Binder variants against a Chromatiaceae HPt domain

A tyrosine at the end of a helix was the most distinctive residue of the site on this target, an HPt domain-containing protein from Chromatiaceae. The site also held a hydrophobic patch of leucines and alanines, along with several acidic side chains.

Target sequence: MSPNPVSQFDSLSARDEESALESAGDDAALAAELFEALIMGLPAEIESLRACLGESDWPGLAEYAHQTRGATRYCGVPALDAAIEALERAARASDPLRCSEGLAQVEVQVKRLVEP

Starting design, a minibinder of 87 residues: SNMTVREAVALNNIIIPEKVDKVREIMRAKPDEEIPSFLKFIYQVLLYDVRKTSEKYLNPEEVDQVVEAMKPIIRQLLKDLYDEIMQ

Computed backbone of the complex, before any changes:
Amino acid sequence: MSPNPVSQFDSLSARDEESALESAGDDAALAAELFEALIMGLPAEIESLRACLGESDWPGLAEYAHQTRGATRYCGVPALDAAIEALERAARASDPLRCSEGLAQVEVQVKRLVEP
Amino acid sequence: SNMTVREAVALNNIIIPEKVDKVREIMRAKPDEEIPSFLKFIYQVLLYDVRKTSEKYLNPEEVDQVVEAMKPIIRQLLKDLYDEIMQ
């Protein structure tokens, strides 16, 4: 199995604090709360994405990816958000290879965010 | 202790609506399609905040009681906000 190539997502920031503040109406405490809640919920969201992939449930995968974006769009996590968006698009196209690669990339960007 | 579960619920009933007011402005900038998933996320954020606020004063079992008491209150606040925005 070949290693993943350098992805376009690696050129995006893992964490963009200015974007996180803007999304929280310039309230730093709220921005921190949004981010903490995202981090706390990601393991369950990732498990749901994995389950859908393993069952070839492309509509479910798209739905869970869409739900995860409700958080990642607004927490100043541009690399992870872009990876989830790409996964959602792959799922809506019912493209198994792109979905598998997309979820692998989501997991890479989660690790980049929590294990710097 | 100088705080009970009932008093912690009352404190959160002051704090949480203020945060919902800030959420209202953020929601107005979102496409309608994103609002249900964003509010589902906000529900979890607000429960997390109730827990953090309450654990300053209460033991874990009491904090769980406050969180359970706040769940229907937060759900109603967010439902009212959803109905307001999506009219």

The binder faced the site with its first two helices and the loop between them. All structures and binding outcomes here came from computational prediction, and none was measured. Each mutant was made from the best design so far, called the incumbent, and compared with it.

The mutation p.Lys19Arg replaced a lysine in the binder's first helix that formed a salt bridge with target Glu33. It yielded a binder predicted to be looser than the starting design, which remained the incumbent. The mutant could not be placed reliably on the target, so no contacts explained the loss. Since arginine kept the positive charge, its larger end group may have fitted poorly.

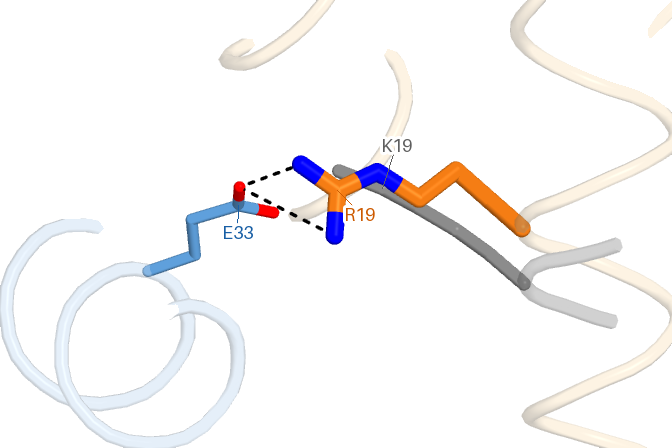
Binder mutation p.Lys19Arg near target Glu33, with the old side chain in gray, the new one in orange and the target residue in blue. The close-ups each come from a single predicted structure, whose polar contacts are dashed; the description keeps to bonds found in a majority of the models.

One turn along that helix, p.Lys22Tyr changed the lysine that paired with target Asp27. Predicted binding was greatly weakened, and the mutation was dropped. No dependable bound arrangement emerged. A neutral ring cannot form a salt bridge, which made the lost charge pairing a plausible cause.

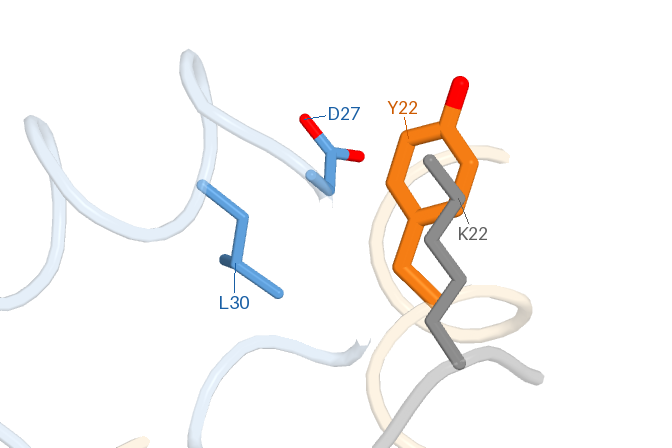
Binder mutation p.Lys22Tyr, with target Asp27 and Leu30.

In the binder's loop, p.Glu34Asp shortened a glutamate that lay against target Arg73, formed a salt bridge with it and hydrogen-bonded to target Tyr74. The resulting binder was predicted to be tighter and became the incumbent. Its Asp34 rested against target His66 and made a hydrogen bond there, while binder Glu33 took over the bonds to Arg73 and Tyr74 and also leaned on the tyrosine. The shorter acid probably let the loop engage more of the target helix by dividing the work between neighbours.

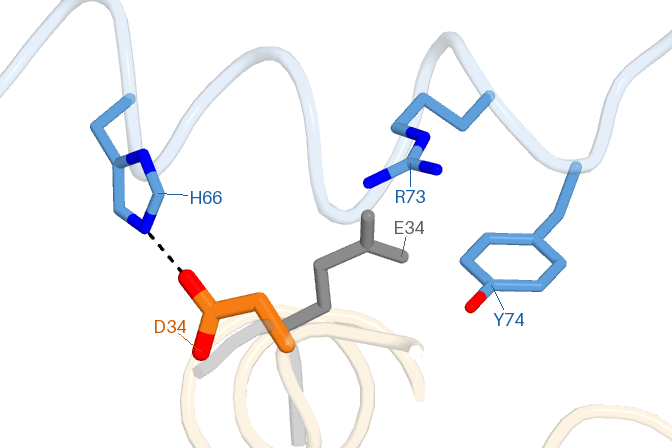
Binder mutation p.Glu34Asp, with target His66, Arg73 and Tyr74.

In the binder's second helix, p.Phe38Asn put a small amide in place of a ring that rested on target Tyr74. The mutant fell far short of the incumbent in predicted binding and was set aside. Asparagine still touched the tyrosine and added a hydrogen bond to it, while binder Glu33 lost contact with that residue. The new bond was apparently a poor substitute for the broad face of the phenylalanine.

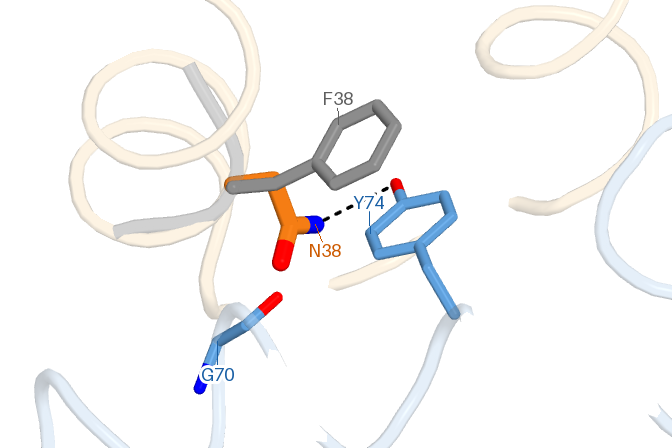
Binder mutation p.Phe38Asn, with target Gly70 and Tyr74.

The mutation p.Phe38Ile exchanged the same ring beside target Tyr74 for a branched hydrophobic side chain. Computed binding dropped sharply, and phenylalanine stayed. Isoleucine reached the tyrosine too, and binder Glu33 again let go of it. Hydrophobic contact alone seemed insufficient, which suggested that the shape of the side chain mattered.

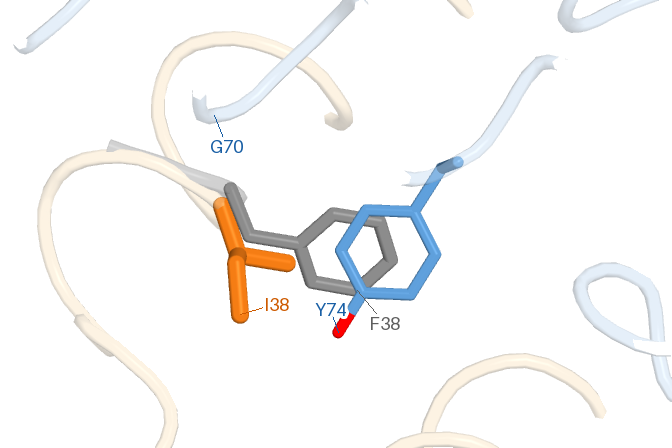
Binder mutation p.Phe38Ile, with target Gly70 and Tyr74.

Binder Phe41, in the second helix, sat among target Leu34, Ala37, Leu38, Gly70, Ala71 and Cys75. Applying p.Phe41Ile yielded a looser binder in the prediction, and it was not kept. Isoleucine held on to target Leu34, Ala37 and Leu38 but lost the rest. In the binder's loop, Glu33 parted from target Arg73 and Tyr74, and Asp34 gained a hydrogen bond to that tyrosine. The shorter side chain probably could not span both target helices as the ring had.

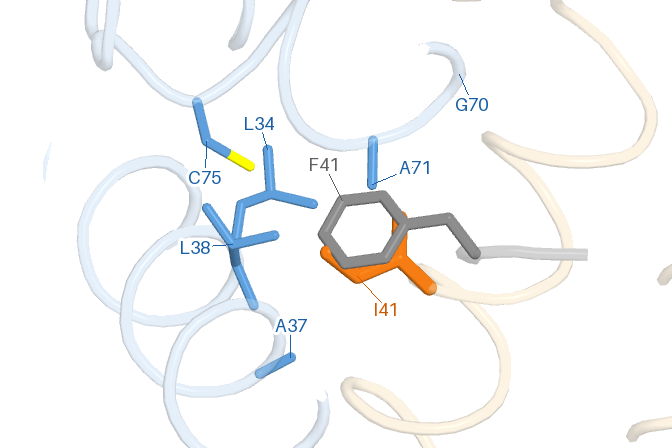
Binder mutation p.Phe41Ile, with target Leu34, Ala37, Leu38, Gly70, Ala71 and Cys75.

Next door, p.Lys40Gln neutralized a binder lysine that lay against target Gln67. The computed binding call was essentially unchanged, and the incumbent stood. The new glutamine only grazed Gln67, so neither that contact nor the positive charge appeared to contribute much.

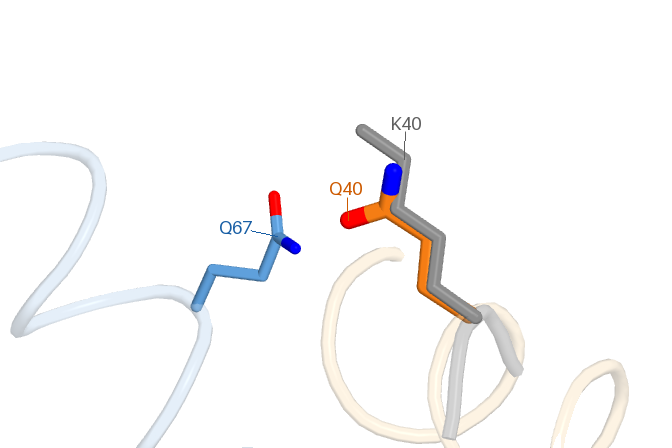
Binder mutation p.Lys40Gln, with target Gln67.

The loop mutation p.Glu33Trp removed the binder glutamate that formed a salt bridge with target Arg73 and both touched and hydrogen-bonded to target Tyr74. The resulting binder was predicted to be about as tight as the incumbent and did not replace it. Tryptophan lay against the tyrosine with neither polar bond. Either its ring made up for those bonds or they had been worth little.

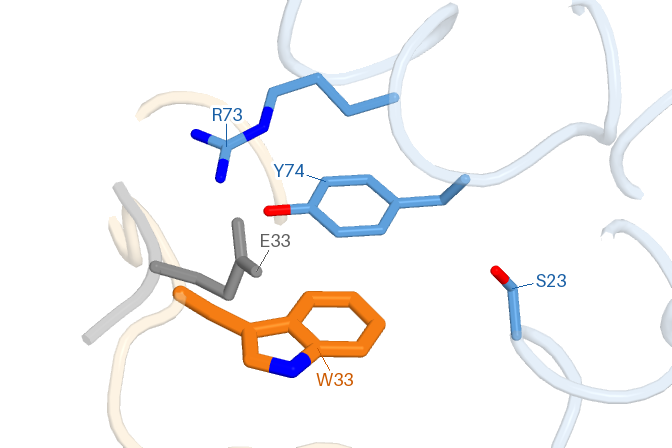
Binder mutation p.Glu33Trp, with target Ser23, Arg73 and Tyr74.

With p.Phe38His, the binder's phenyl ring on target Tyr74 became a smaller, more polar ring. This mutant roughly matched the incumbent in modelled binding, and phenylalanine was retained. Histidine kept the tyrosine contact, and binder Ile26 gained one with target Gly25. Binder Glu33 left the tyrosine here as well, so that loss alone was unlikely to explain the asparagine and isoleucine results. A need for a flat aromatic ring fitted all three mutants.

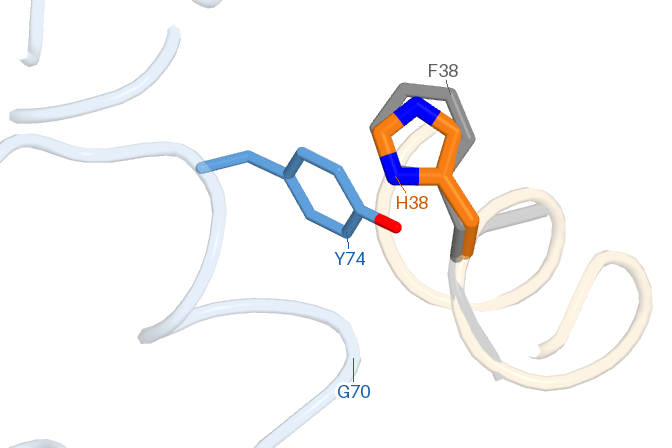
Binder mutation p.Phe38His, with target Gly70 and Tyr74.

In the binder's first helix, p.Ile26Leu moved the branch point of a side chain that touched target Ala24. Expected binding stayed level, leaving the incumbent in place. Leucine met the same alanine, and this small nonpolar contact seemed to accept either isomer.

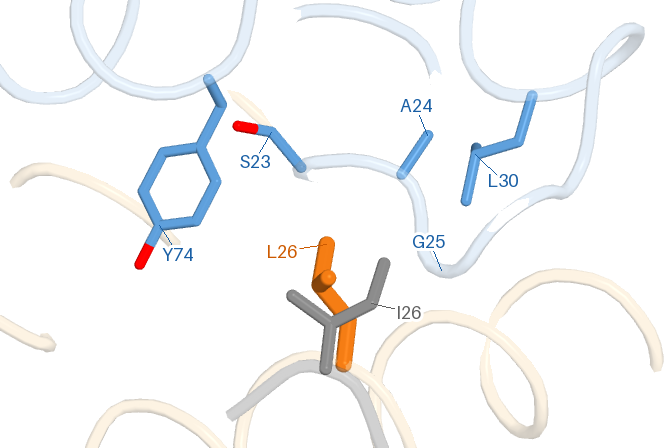
Binder mutation p.Ile26Leu, with target Ser23, Ala24, Gly25, Leu30 and Tyr74.

The mutation p.Lys22Asn put a short neutral residue where the binder's lysine ran alongside target Asp27 and paired with its charge. It yielded a far looser predicted binder and was discarded. Asparagine scarcely reached the aspartate. Both a large and a small neutral replacement had now fared badly, pointing to a need for lysine's charge and reach.

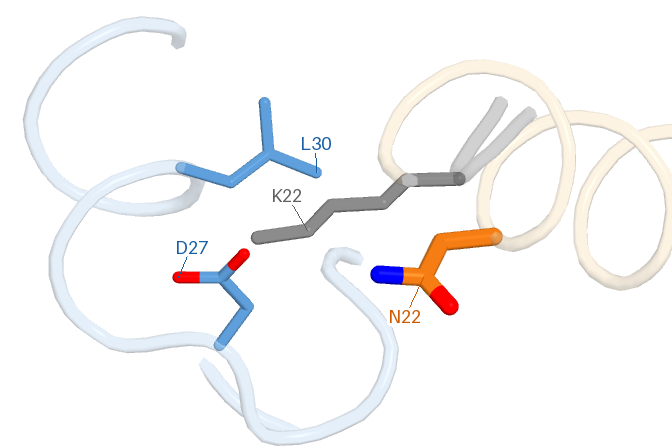
Binder mutation p.Lys22Asn, with target Asp27 and Leu30.

Back in the loop, p.Asp34Gln lengthened and neutralized the binder aspartate that touched and hydrogen-bonded to target His66. Binding was computed to be weaker, so aspartate was carried forward. Glutamine left the histidine and only brushed target Arg73 and Tyr74, while binder Glu33 lost its hold on both. The short acid probably helped to position the loop as well as making its own bond.

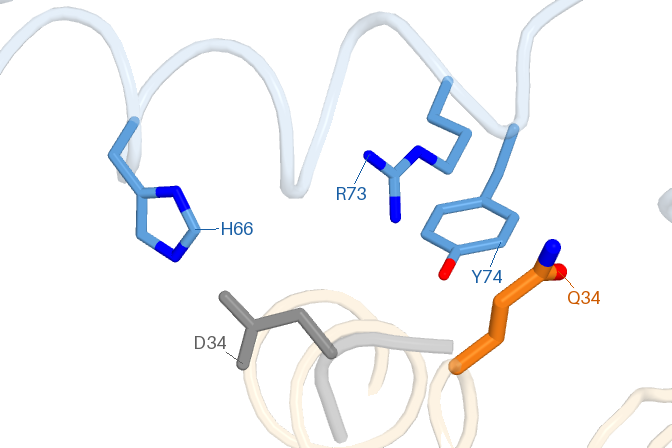
Binder mutation p.Asp34Gln, with target His66, Arg73 and Tyr74.

The mutation p.Ile26Phe introduced an aromatic ring where the binder's isoleucine met target Ala24. The resulting binder was predicted to be much looser than the incumbent and was rejected. Its placement on the target was too uncertain for contacts to be read. Given that leucine had been tolerated, the ring may have been too bulky for the space.

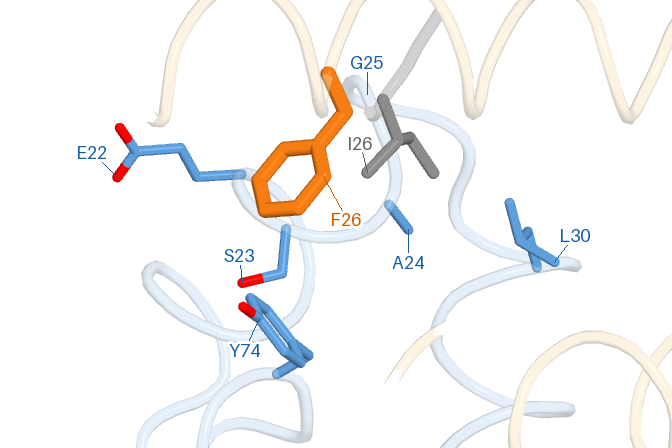
Binder mutation p.Ile26Phe, with target Glu22, Ser23, Ala24, Gly25, Leu30 and Tyr74.

With p.Glu33Ala, the binder's loop glutamate that engaged target Arg73 and Tyr74 was cut back to a methyl group. The mutant was on a par with the incumbent in predicted binding and was not adopted. Alanine made no lasting contact with the target. The glutamate's bonds therefore seemed to bring little net benefit, as is common for polar groups that water can satisfy equally well.

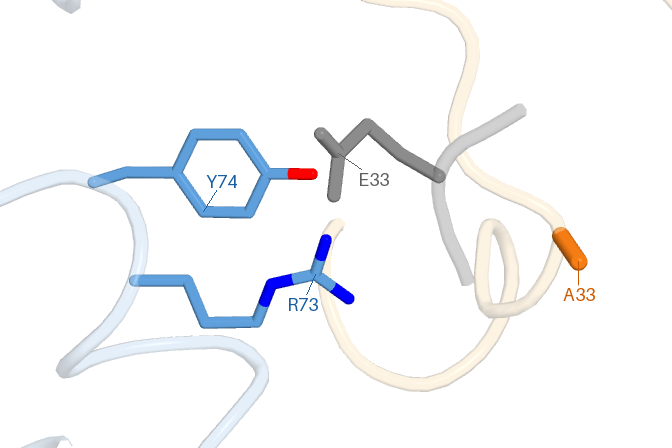
Binder mutation p.Glu33Ala, with target Arg73 and Tyr74.

Early in the binder's first helix, p.Arg6Glu reversed the charge of a residue with no persistent target contact. Modelled binding stayed about level, and arginine remained. Glutamate found no partner on the target either, and the position was probably too distant for its charge to matter.

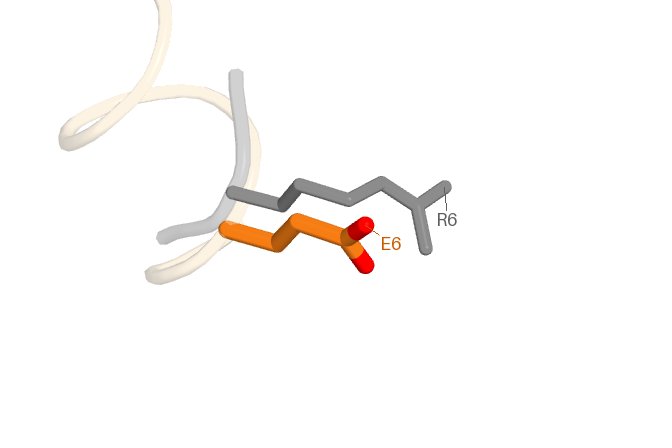
Binder mutation p.Arg6Glu, with no target residue near enough to be drawn.

The mutation p.Glu33Met put a flexible nonpolar side chain in place of the binder glutamate bonded to target Arg73 and Tyr74. It yielded a tighter predicted binder, which became the incumbent and carried p.Glu33Met + p.Glu34Asp. Methionine settled against the tyrosine, and binder Lys30 gained a salt bridge with target Glu22. Methionine may have fitted the tyrosine's surface in a way that tiny alanine and rigid tryptophan could not, and the new salt bridge may also have helped.

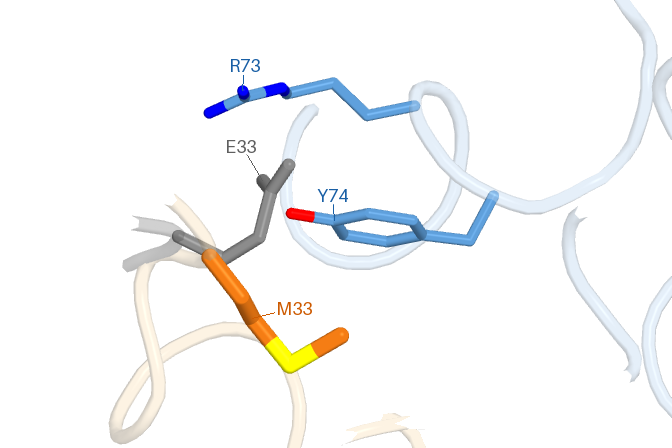
Binder mutation p.Glu33Met, with target Arg73 and Tyr74.

On that background, p.Ile26Val trimmed a carbon from the binder side chain touching target Ala24. The mutant about equalled the incumbent in computed binding, and isoleucine was kept. Valine preserved the alanine contact, consistent with a position that accepted aliphatic side chains of modest size.

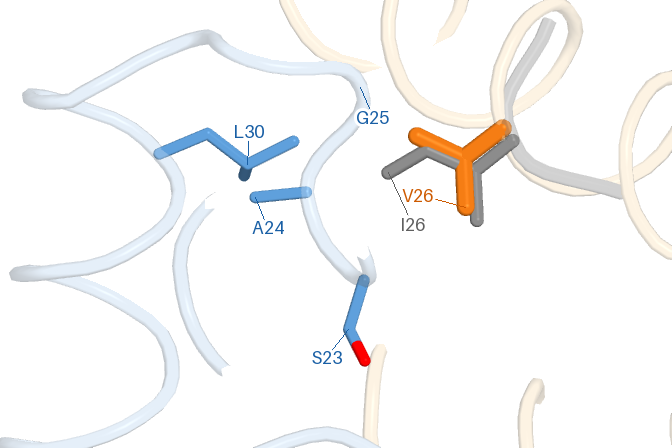
Binder mutation p.Ile26Val, with target Ser23, Ala24, Gly25 and Leu30.

In the binder's second helix, p.Lys40Asp turned the lysine lying against target Gln67 into a short acid. Predicted binding held roughly steady, and the incumbent stayed. Aspartate made only a glancing contact with Gln67. Positive, neutral and negative residues had all fared alike, suggesting that this position was peripheral.

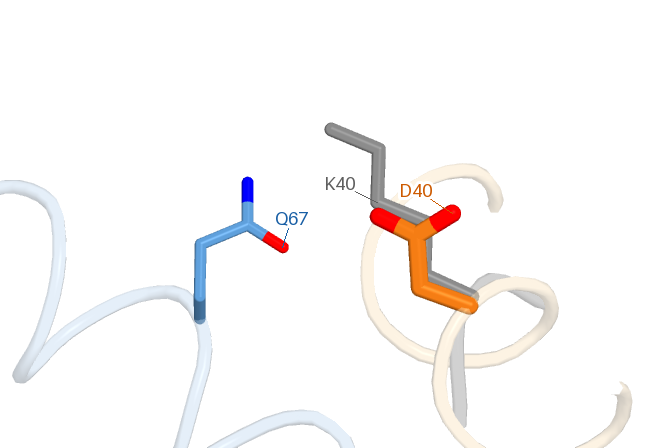
Binder mutation p.Lys40Asp, with target Gln67.

Farther along that helix, p.Asp49Val replaced a binder aspartate that sat close to the similarly charged target Glu33. Predicted binding was greatly improved, and the mutant became the incumbent. Valine packed against that glutamate, and binder Val45 and Tyr48 also gained contact with it, although binder Lys52 lost its salt bridge to target Glu36. Removing the repulsion probably let the helix lie more snugly on the target, but this one mutant could not separate that effect from valine's own packing.

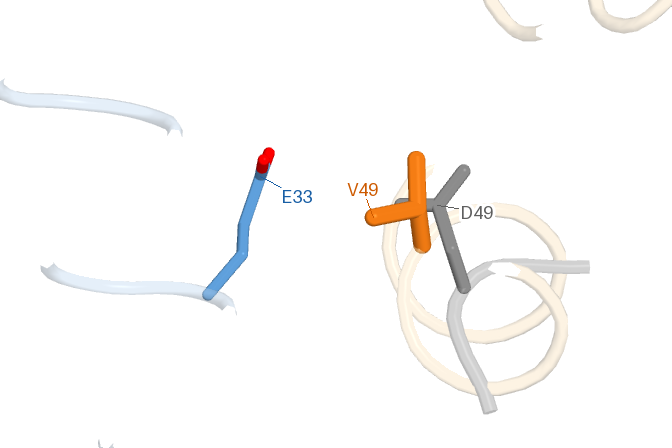
Binder mutation p.Asp49Val, with target Glu33.

The best design overall carried p.Glu33Met + p.Glu34Asp + p.Asp49Val. It was predicted to bind far better than the starting design, and its interface was modelled with confidence.

Final sequence: SNMTVREAVALNNIIIPEKVDKVREIMRAKPDMDIPSFLKFIYQVLLYVVRKTSEKYLNPEEVDQVVEAMKPIIRQLLKDLYDEIMQ

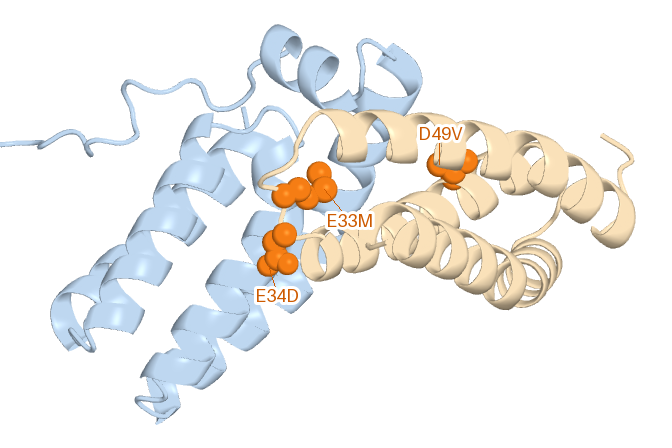
The whole final complex, with the target in pale blue, the binder in pale orange and the side chains that differ from the start as orange spheres.

Taken together, the predictions favored two aromatic residues on the binder's second helix. Phe41 spanned the target's hydrophobic patch from Leu34 to Cys75, and a ring at binder position 38, either phenylalanine or histidine, met target Tyr74. Isoleucine was a poorer choice at both positions, as was asparagine at 38. Binder Val45 and Tyr48 extended the packed surface but were never varied. Beside them, position 49 was much better served by a small nonpolar residue than by an acid facing target Glu33.

On the binder's first helix, the predictions favored lysines at 19 and 22, paired with target Glu33 and Asp27, and isoleucine, leucine or valine at 26 against target Ala24. They argued against arginine at 19, neutral residues at 22 and a bulky ring at 26. In the binder's loop, they preferred methionine at 33 against target Tyr74, and aspartate over the longer glutamate or glutamine at 34, where it bonded to target His66. Charge at binder positions 6 and 40 made little predicted difference.